This site poses a problem of mixed chemistry. The target, a DNA-binding transcriptional regulator of the XRE family from Bacillales, offers a mostly helical surface where greasy leucines sit among acidic and basic side chains. A binder has to cover the leucines with nonpolar groups and still satisfy the charged residues around them. The binder here is a nanobody, which reaches the target mainly through its three variable loops, CDR1, CDR2 and CDR3. Structures and outcomes alike come from a prediction model, not from measurement, and real binding may differ.

Target sequence: MKDNEKLTFGKLIGRLRRSKQLSQEELAYRSNIHTKTLSDIERDVYYPGVEIFVRIAKKLDISPIELFLLIKEKGILADMEKGTNDDHD

Starting nanobody: QVQLVESGGGLVQAGGSLRLSCAASGFAVSSHNMYWYRQAPGKEREWVAAIISRGNYAEYADSVKGRFTISRDNAKNTVYLQMNSLKPEDTAVYYCYVFLDILYWGQGTQVTVSA

Predicted complex (target, then binder):
């Protein structure tokens, strides 16, 4: 265990989804998004826009405010503020 | 083993007060955000309050802001929700919860506010 693999936004979403015993296909369907979109989000390819963020939170039975507080607690919000990967900025 | 046990619920008249407790074991409340939510029959759950893992900074839902106060006692490993100026619409089962590796919550405690 070493390696402290940092909890990312995508990994947080995946853990919340699994704790509700939902597949990616089920959560995507309930959130009215394509399964590939959710898969990309969970693999940290990109962050969702605000509307998709809200839909996902609701279908995980958690308010968007709670989800933001979790991403702040786990250091994920700070990563977002820094521009997360260094492709361009 | 992670466990959360809520207590302190009961029947109270509108305008009254209650203090809920959430006793935690298996982790330290000082190290994680701790949250309260509530759910009335037939309604979706509603987040109520959070206390942030550092400091004792708290956030509240608009519906309870100014009336409810979340706090914690790290020595007792317990989180509290002080509820003042209670209204009938505050009637619900109240749960505390935490995200560690997954979400954990307790069995809840019933709060009933009569007119």
């Amino acid at each position: 265990m070493k390696d402290n693999e940092k909890l990312t936004f995508g990994k947080l979403i995946g853990r919340l989804r699994r704790s509700k015993q939902l597949s990616q296909e089920e959560l995507a369907y309930r959130s009215n998004i394509h399964t590939k979109t959710l898969s990309d989000i969970e693999r940290d390819v990109y962050y969702p826009g605000v509307e998709i963020f809200v839909r996902i939170a609701k279908k995980l039975d958690i308010s968007p405010i709670e989800l933001f507080l979790l991403i702040k607690e786990k250091g994920i919000l700070a990563d977002m503020e820094k521009g997360t990967n260094d492709d361009h900025d | 083993q992670v466990q959360l046990v809520e207590s302190g619920g009961g029947l109270v008249q509108a305008g009254g007060s209650l203090r809920l407790s959430c006793a935690a074991s298996g982790f330290a409340v000082s190290s994680h955000n701790m949250y309260w939510y509530r759910q009335a029959p037939g309604k979706e759950r509603e987040w109520v309050a959070a206390i942030i893992s550092r400091g004792n900074y708290a956030e509240y839902a608009d519906s309870v802001k100014g009336r409810f106060t979340i706090s914690r006692d790290n020595a007792k490993n317990t989180v509290y929700l002080q509820m003042n100026s209670l209204k009938p619409e505050d009637t619900a089962v109240y749960y505390c919860y935490v995200f560690l590796d997954i979400l954990y919550w307790g069995q809840g405690t019933q709060v009933t506010v009569s007119a």

Residues are numbered sequentially along each chain. In the starting model, binder F99 in CDR3 lies against target L12, L16, L70 and K74, with binder L103 beside it on L16. Binder Y97, also in CDR3, hydrogen-bonds to target E66, which forms a salt bridge with binder R45 in the framework. In CDR1, binder Y35 covers L69 and L70, while N33 sits against E73. This is the first template. Each step tests swaps on the current template, which changes only when a variant is predicted to do better.

## Step 1: N33R

The swap puts arginine at binder position 33 in CDR1. The variant is predicted to bind more weakly, so N33 stays. In the template, the N33 side chain hydrogen-bonds to the backbone of target L69, and its own backbone hydrogen-bonds to E73. With R33 the model settles on no reliable placement, so no new contacts can be read. Arginine's charge might seem to suit E73, but its bulk is probably hard to fit where asparagine sat.

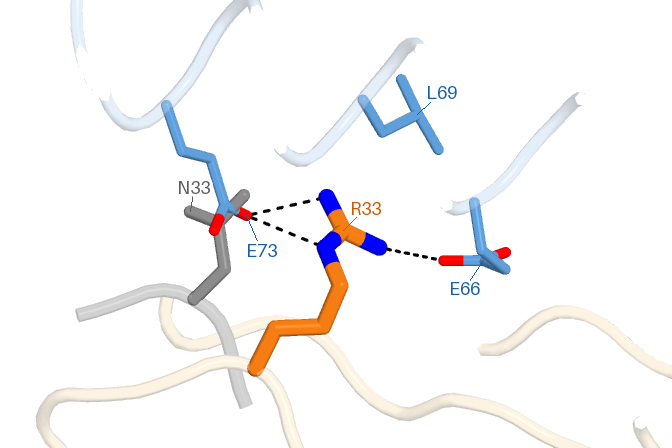
N33R on the binder, near target E66, L69 and E73, with the old side chain in gray, the new one in orange and the target in blue. Here and below, any dashes link polar atoms that lie close in one sampled model; the text counts only contacts that most of the models share.

## Step 2: F99H

Here histidine replaces phenylalanine at binder position 99 in CDR3. The modelled interface deteriorates, and F99 is kept. That phenylalanine covers target L12, L16 and L70 and the neighboring K74. The histidine variant gives no dependable pose to compare. A likely reason is polarity: histidine is smaller and more polar than phenylalanine, a poor exchange beside three leucines.

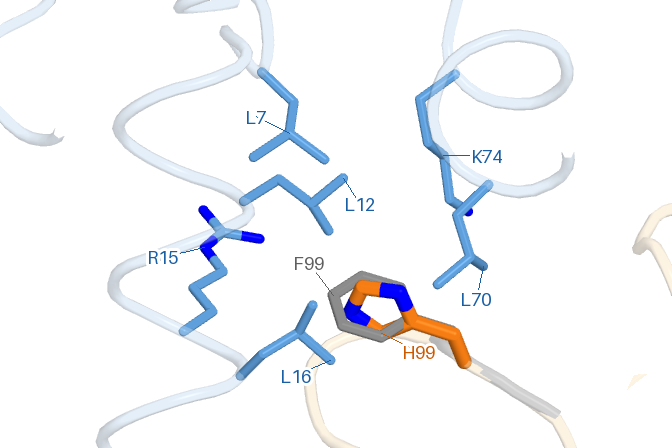
F99H laid onto the earlier design's pose, facing target L7, L12, R15, L16, L70 and K74.

## Step 3: Y35K, Y97I, F99R and L103V

Four binder swaps arrive together, one in CDR1 and three in CDR3. By the model, the combination is less likely to bind, and none of the four is carried forward. In the template, Y35 covers target L69 and L70, Y97 hydrogen-bonds to E66, F99 fills the leucine patch and L103 rests on L16. The variant's placement is too uncertain to show what replaces these contacts. Putting charged arginine among leucines may well contribute, but the test cannot divide the blame.

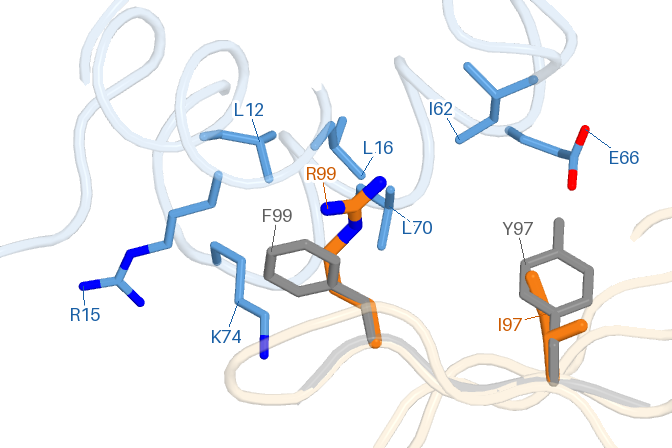
F99R and Y97I laid onto the earlier design's pose, near target L12, R15, L16, I62, E66, L70 and K74.

## Step 4: L103A

Binder position 103, near the end of CDR3, goes from leucine to alanine. The prediction is weaker binding, and the template keeps L103. There, the leucine side chain packs against target L16; for A103 the model offers no trustworthy pose. Alanine has much less nonpolar surface, which probably leaves L16 less well covered.

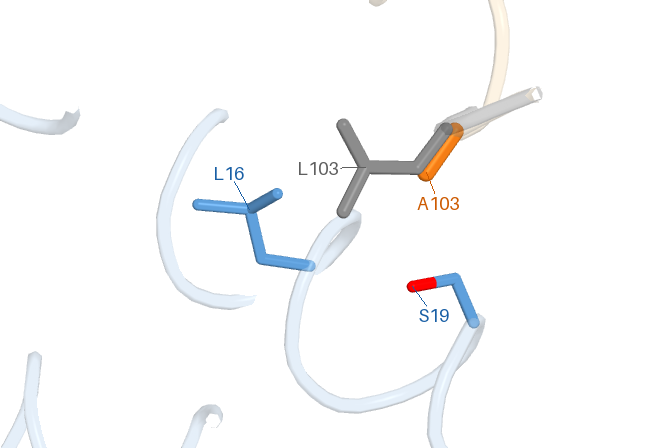
L103A laid onto the earlier design's pose, beside target L16 and S19.

## Step 5: Y97H

This swap places histidine at binder position 97 in CDR3. The variant is predicted to bind much more tightly, and it becomes the new template. H97 keeps both the hydrogen bond to target E66 and the packing against it, so the difference shows up elsewhere. Binder Y37, in the framework, now hydrogen-bonds to E66 and to the backbone of S63, and the backbone of L103 hydrogen-bonds to S19. In exchange, Y35 leaves L69 and L70, and R45 loses its hydrogen bond to the backbone of D61. Histidine is smaller than tyrosine, which may make room for Y37 at E66.

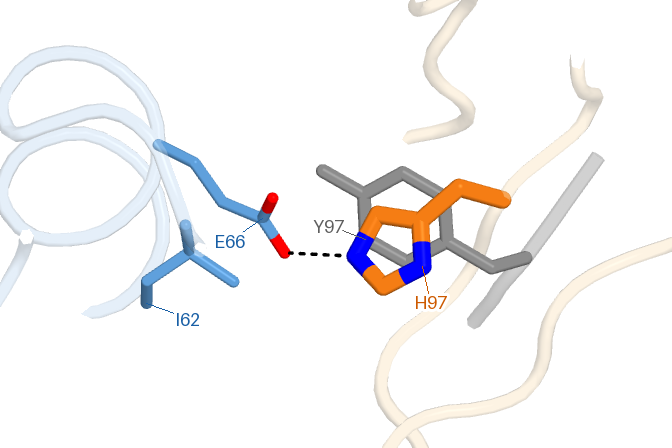
Y97H on the binder, with target I62 and E66.

## Step 6: N33S

Position 33 in the binder's CDR1 is tested again, this time with serine. The modelled interface deteriorates sharply, and N33 remains in the template. S33 holds on to E73 through both its backbone and its side chain, but the asparagine's hydrogen bond to the backbone of target L69 is gone. So is the one from the backbone of binder L103 to S19. Serine's side chain is shorter, which may be why it no longer serves L69 and E73 together.

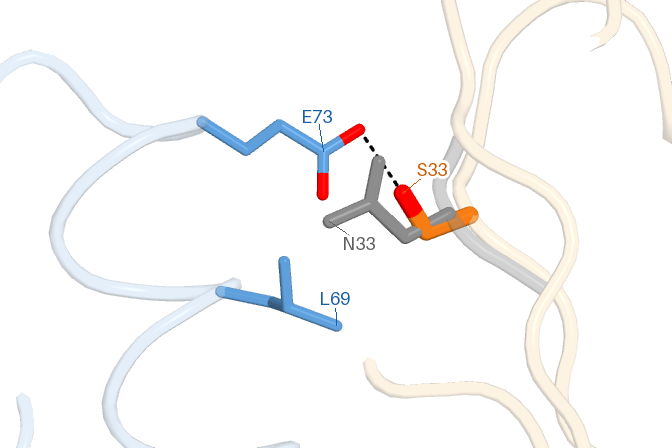
N33S on the binder, between target L69 and E73.

## Step 7: I52Y

Tyrosine takes the place of isoleucine at binder position 52 in CDR2. By the model this variant is less likely to bind, so I52 stays. Both side chains pack against target L69, and the losses are at a distance: H97 no longer packs on E66, and the L103 backbone gives up its hydrogen bond to S19. Tyrosine's greater size may disturb the fit, though the contacts do not prove it.

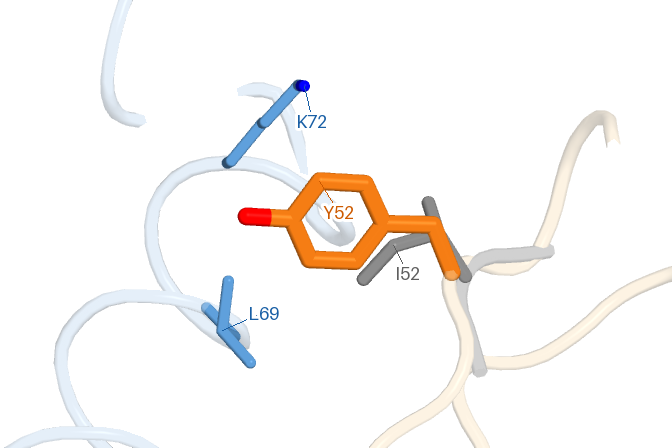
I52Y on the binder, near target L69 and K72.

## Step 8: I102W

At binder position 102 in CDR3, isoleucine gives way to tryptophan. The modelled interface improves, and W102 joins H97 in the template. Isoleucine packs only on target S19, whereas tryptophan packs on both R18 and S19 and hydrogen-bonds to S19. Elsewhere, the backbone of binder L100 gains a hydrogen bond to K74, while L103 loses its packing on I62. Tryptophan plausibly suits this spot because it pairs a broad aromatic surface with a polar group that isoleucine lacks.

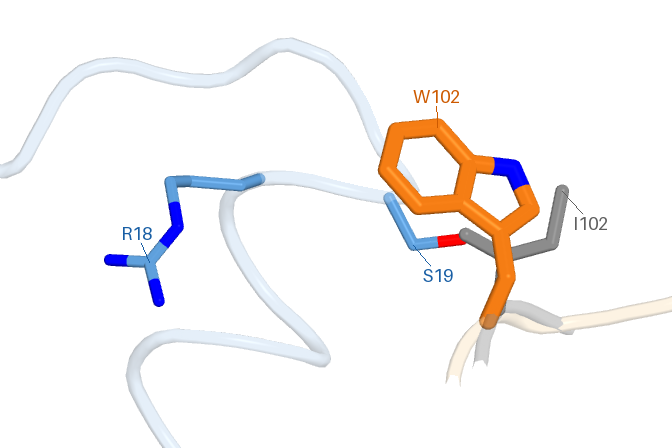
I102W on the binder, against target R18 and S19.

## Step 9: F99W

The swap at binder position 99 in CDR3 is phenylalanine to tryptophan, one aromatic for another. The result is predicted to bind more weakly, and F99 stays. W99 keeps every contact of the phenylalanine, with target L12, L16, L70 and K74, and adds L7 and R15. The one listed loss is the hydrogen bond from the backbone of binder L100 to K74. More contact does not mean a better prediction here; tryptophan's extra bulk may cost something that the contacts do not show.

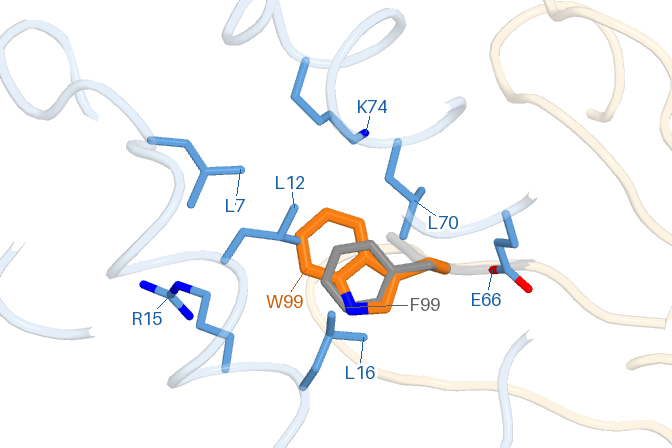
F99W on the binder, among target L7, L12, R15, L16, E66, L70 and K74.

## Step 10: S31H, H32N, N33W and Y35R

Four neighboring CDR1 residues of the binder change at once. The variant is predicted to bind far more weakly, and all four swaps are dropped. In the template, S31 and H32 graze target E73, with H32 also near K74; N33 hydrogen-bonds to E73 and to the backbone of L69, and Y35 packs on E66. The model finds no reliable pose for the variant. Replacing compact N33 with bulky tryptophan may be part of the trouble, but the four effects cannot be separated.

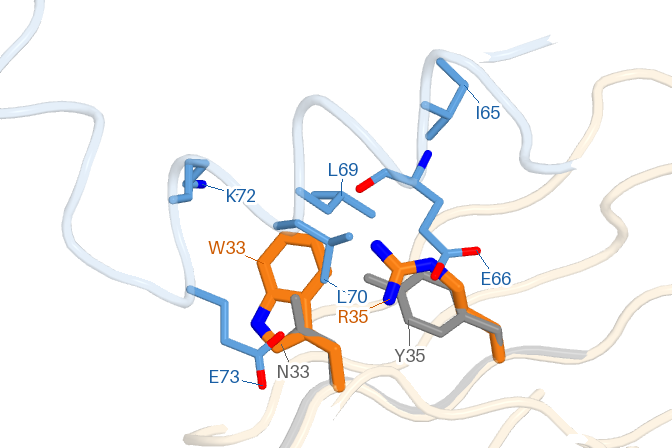
N33W and Y35R laid onto the earlier design's pose, near target I65, E66, L69, L70, K72 and E73.

## Step 11: I52L

Binder position 52 in CDR2 returns, now with leucine for isoleucine. Predicted binding is essentially unchanged, and the template keeps I52. Either side chain packs against target L69. The two are equal in size and similarly nonpolar, which fits the even result.

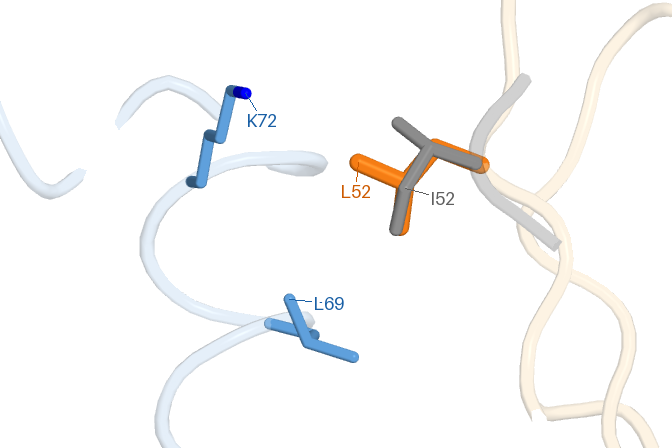
I52L on the binder, near target L69 and K72.

## Step 12: H32Q, A50L, I52Y and D101E

This set spans all three binder loops: H32Q in CDR1, A50L and I52Y in CDR2, D101E in CDR3. The modelled interface deteriorates badly, and the template does not change. Before the swaps, I52 packs on target L69, A50 lightly touches the same leucine, H32 skirts E73 and K74, and D101 just meets R15. Afterward no placement is dependable. I52Y also did worse alone, so it may contribute here; the share of the other three is unknown.

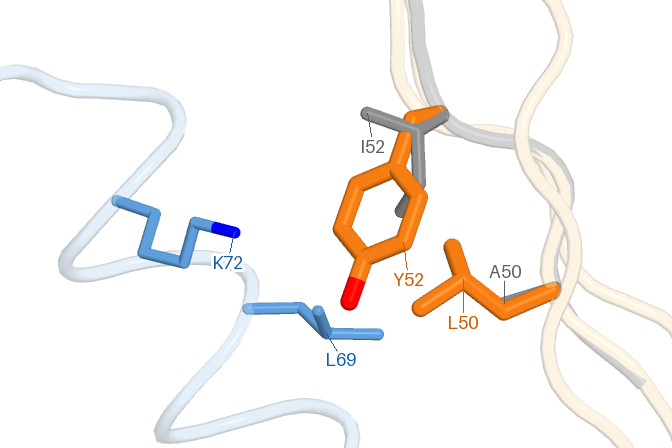
I52Y and A50L laid onto the earlier design's pose, by target L69 and K72.

## Step 13: L100F

Phenylalanine replaces leucine at binder position 100 in CDR3. The model rates the two about equally, and L100 is retained. In both, the residue's contact with target K74 is a hydrogen bond from its backbone, which probably explains why the side chain matters so little. Binder N33 also gains a side-chain hydrogen bond to E73, with no visible benefit to the prediction.

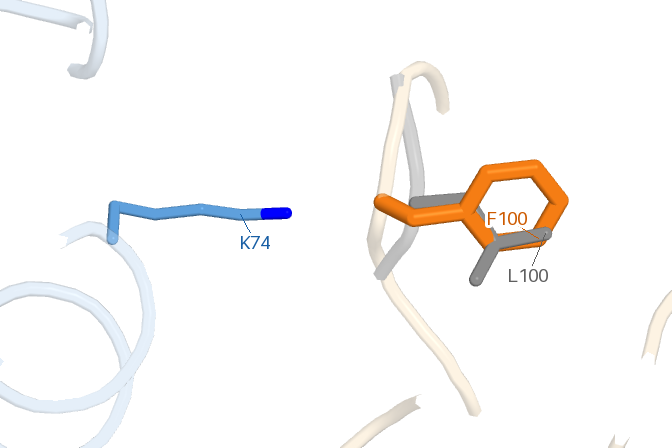
L100F on the binder, beside target K74.

## Step 14: I52V

Valine is the next side chain at binder position 52 in CDR2. The variant is predicted to bind about as well as the template, which keeps I52. Isoleucine packs on target L69; valine, slightly smaller, only grazes it. Binder N33 picks up a hydrogen bond to E73, which may offset that loss.

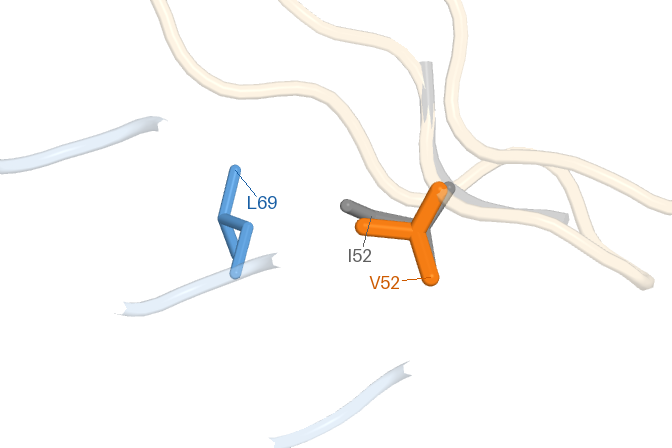
I52V on the binder, facing target L69.

## Step 15: H32Y, R54D, Y57K and L103P

The four binder swaps are H32Y in CDR1, R54D and Y57K in CDR2, and L103P in CDR3. Together they make the design more likely to bind, by the model, and all four enter the template. Y32 brushes target E73 and K74 just as H32 did, and positions 54 and 57 have no lasting contact before or after. P103 still packs on L16 and S19, but the leucine's contact with K20 and its backbone hydrogen bond to S19 disappear. Nearby, binder F99 adds packing on R15 and a backbone hydrogen bond to K74, and the backbone of D101 hydrogen-bonds to R15. N33 loses its hydrogen bond to the backbone of L69, so that bond is not indispensable. The gains cluster in CDR3, near L103P, but no single swap can be credited.

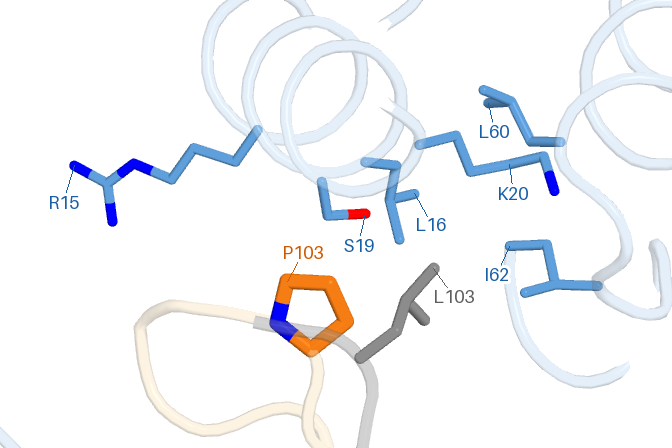
L103P on the binder, near target R15, L16, S19, K20, L60 and I62.

## Step 16: Y32D

Aspartate replaces the new tyrosine at binder position 32 in CDR1. The variant is predicted to bind far more weakly, and Y32 stays. The tyrosine's light contact with target E73 and K74 vanishes, and the whole binder shifts in the model. Y37 comes off I62, H97 no longer packs on E66, and F99 loses its backbone hydrogen bond to K74. A negative charge near E73 is probably unwelcome, since like charges repel.

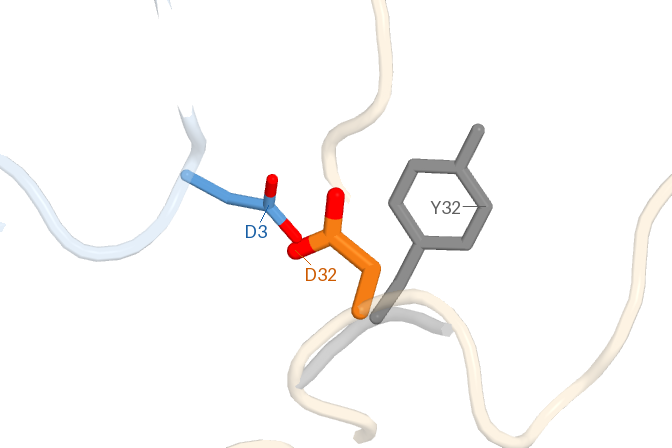
Y32D, with the old binder laid onto the new pose, near target D3.

## Step 17: I52L

Leucine is tried once more at binder position 52 in CDR2, now on the changed template. Predicted binding again barely differs, and I52 is kept. Both residues pack on target L69, as they did in the earlier template, and their similar size and nonpolar character again offer a likely reason.

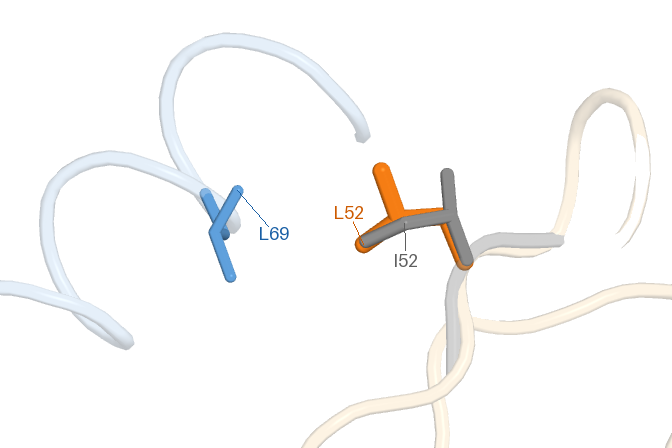
I52L on the binder, against target L69.

## The final design

The best design overall is the template from step 15, which carries H32Y, R54D, Y57K, Y97H, I102W and L103P. It is predicted to bind much more tightly than the starting nanobody, and its modelled pose is confident.

Final nanobody: QVQLVESGGGLVQAGGSLRLSCAASGFAVSSYNMYWYRQAPGKEREWVAAIISDGNKAEYADSVKGRFTISRDNAKNTVYLQMNSLKPEDTAVYYCHVFLDWPYWGQGTQVTVSA

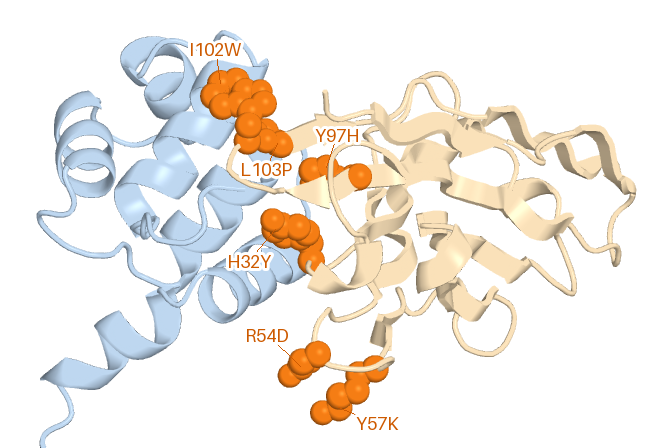
The whole final complex, with the target in pale blue, the binder in pale orange and the side chains that differ from the start as orange spheres.

## What this target wants from a binder

The predictions favor a CDR3 that carries most of the interface. At its center, position 99 calls for phenylalanine against target L7, L12, L16 and L70. Histidine and tryptophan each do worse alone, and arginine fails in a group, so both polarity and extra bulk look risky. Position 102 favors tryptophan, which covers R15, R18 and S19. Position 97 favors histidine, which holds E66 while framework Y37 bonds to the same residue.

Position 103 needs a nonpolar side chain on L16. Alanine appears too small, while proline works within a successful group, though its own share is unproven. Position 100 works through its backbone and accepts leucine or phenylalanine.

In CDR1, position 33 favors asparagine next to E73; arginine and serine both do worse. Position 32 accepts tyrosine, but aspartate is best avoided near E73. In CDR2, position 52 wants a modest nonpolar side chain near L69: isoleucine, leucine and valine are nearly interchangeable, while tyrosine is disfavored. More broadly, the predictions favor matching size and polarity to each spot over simply adding contacts.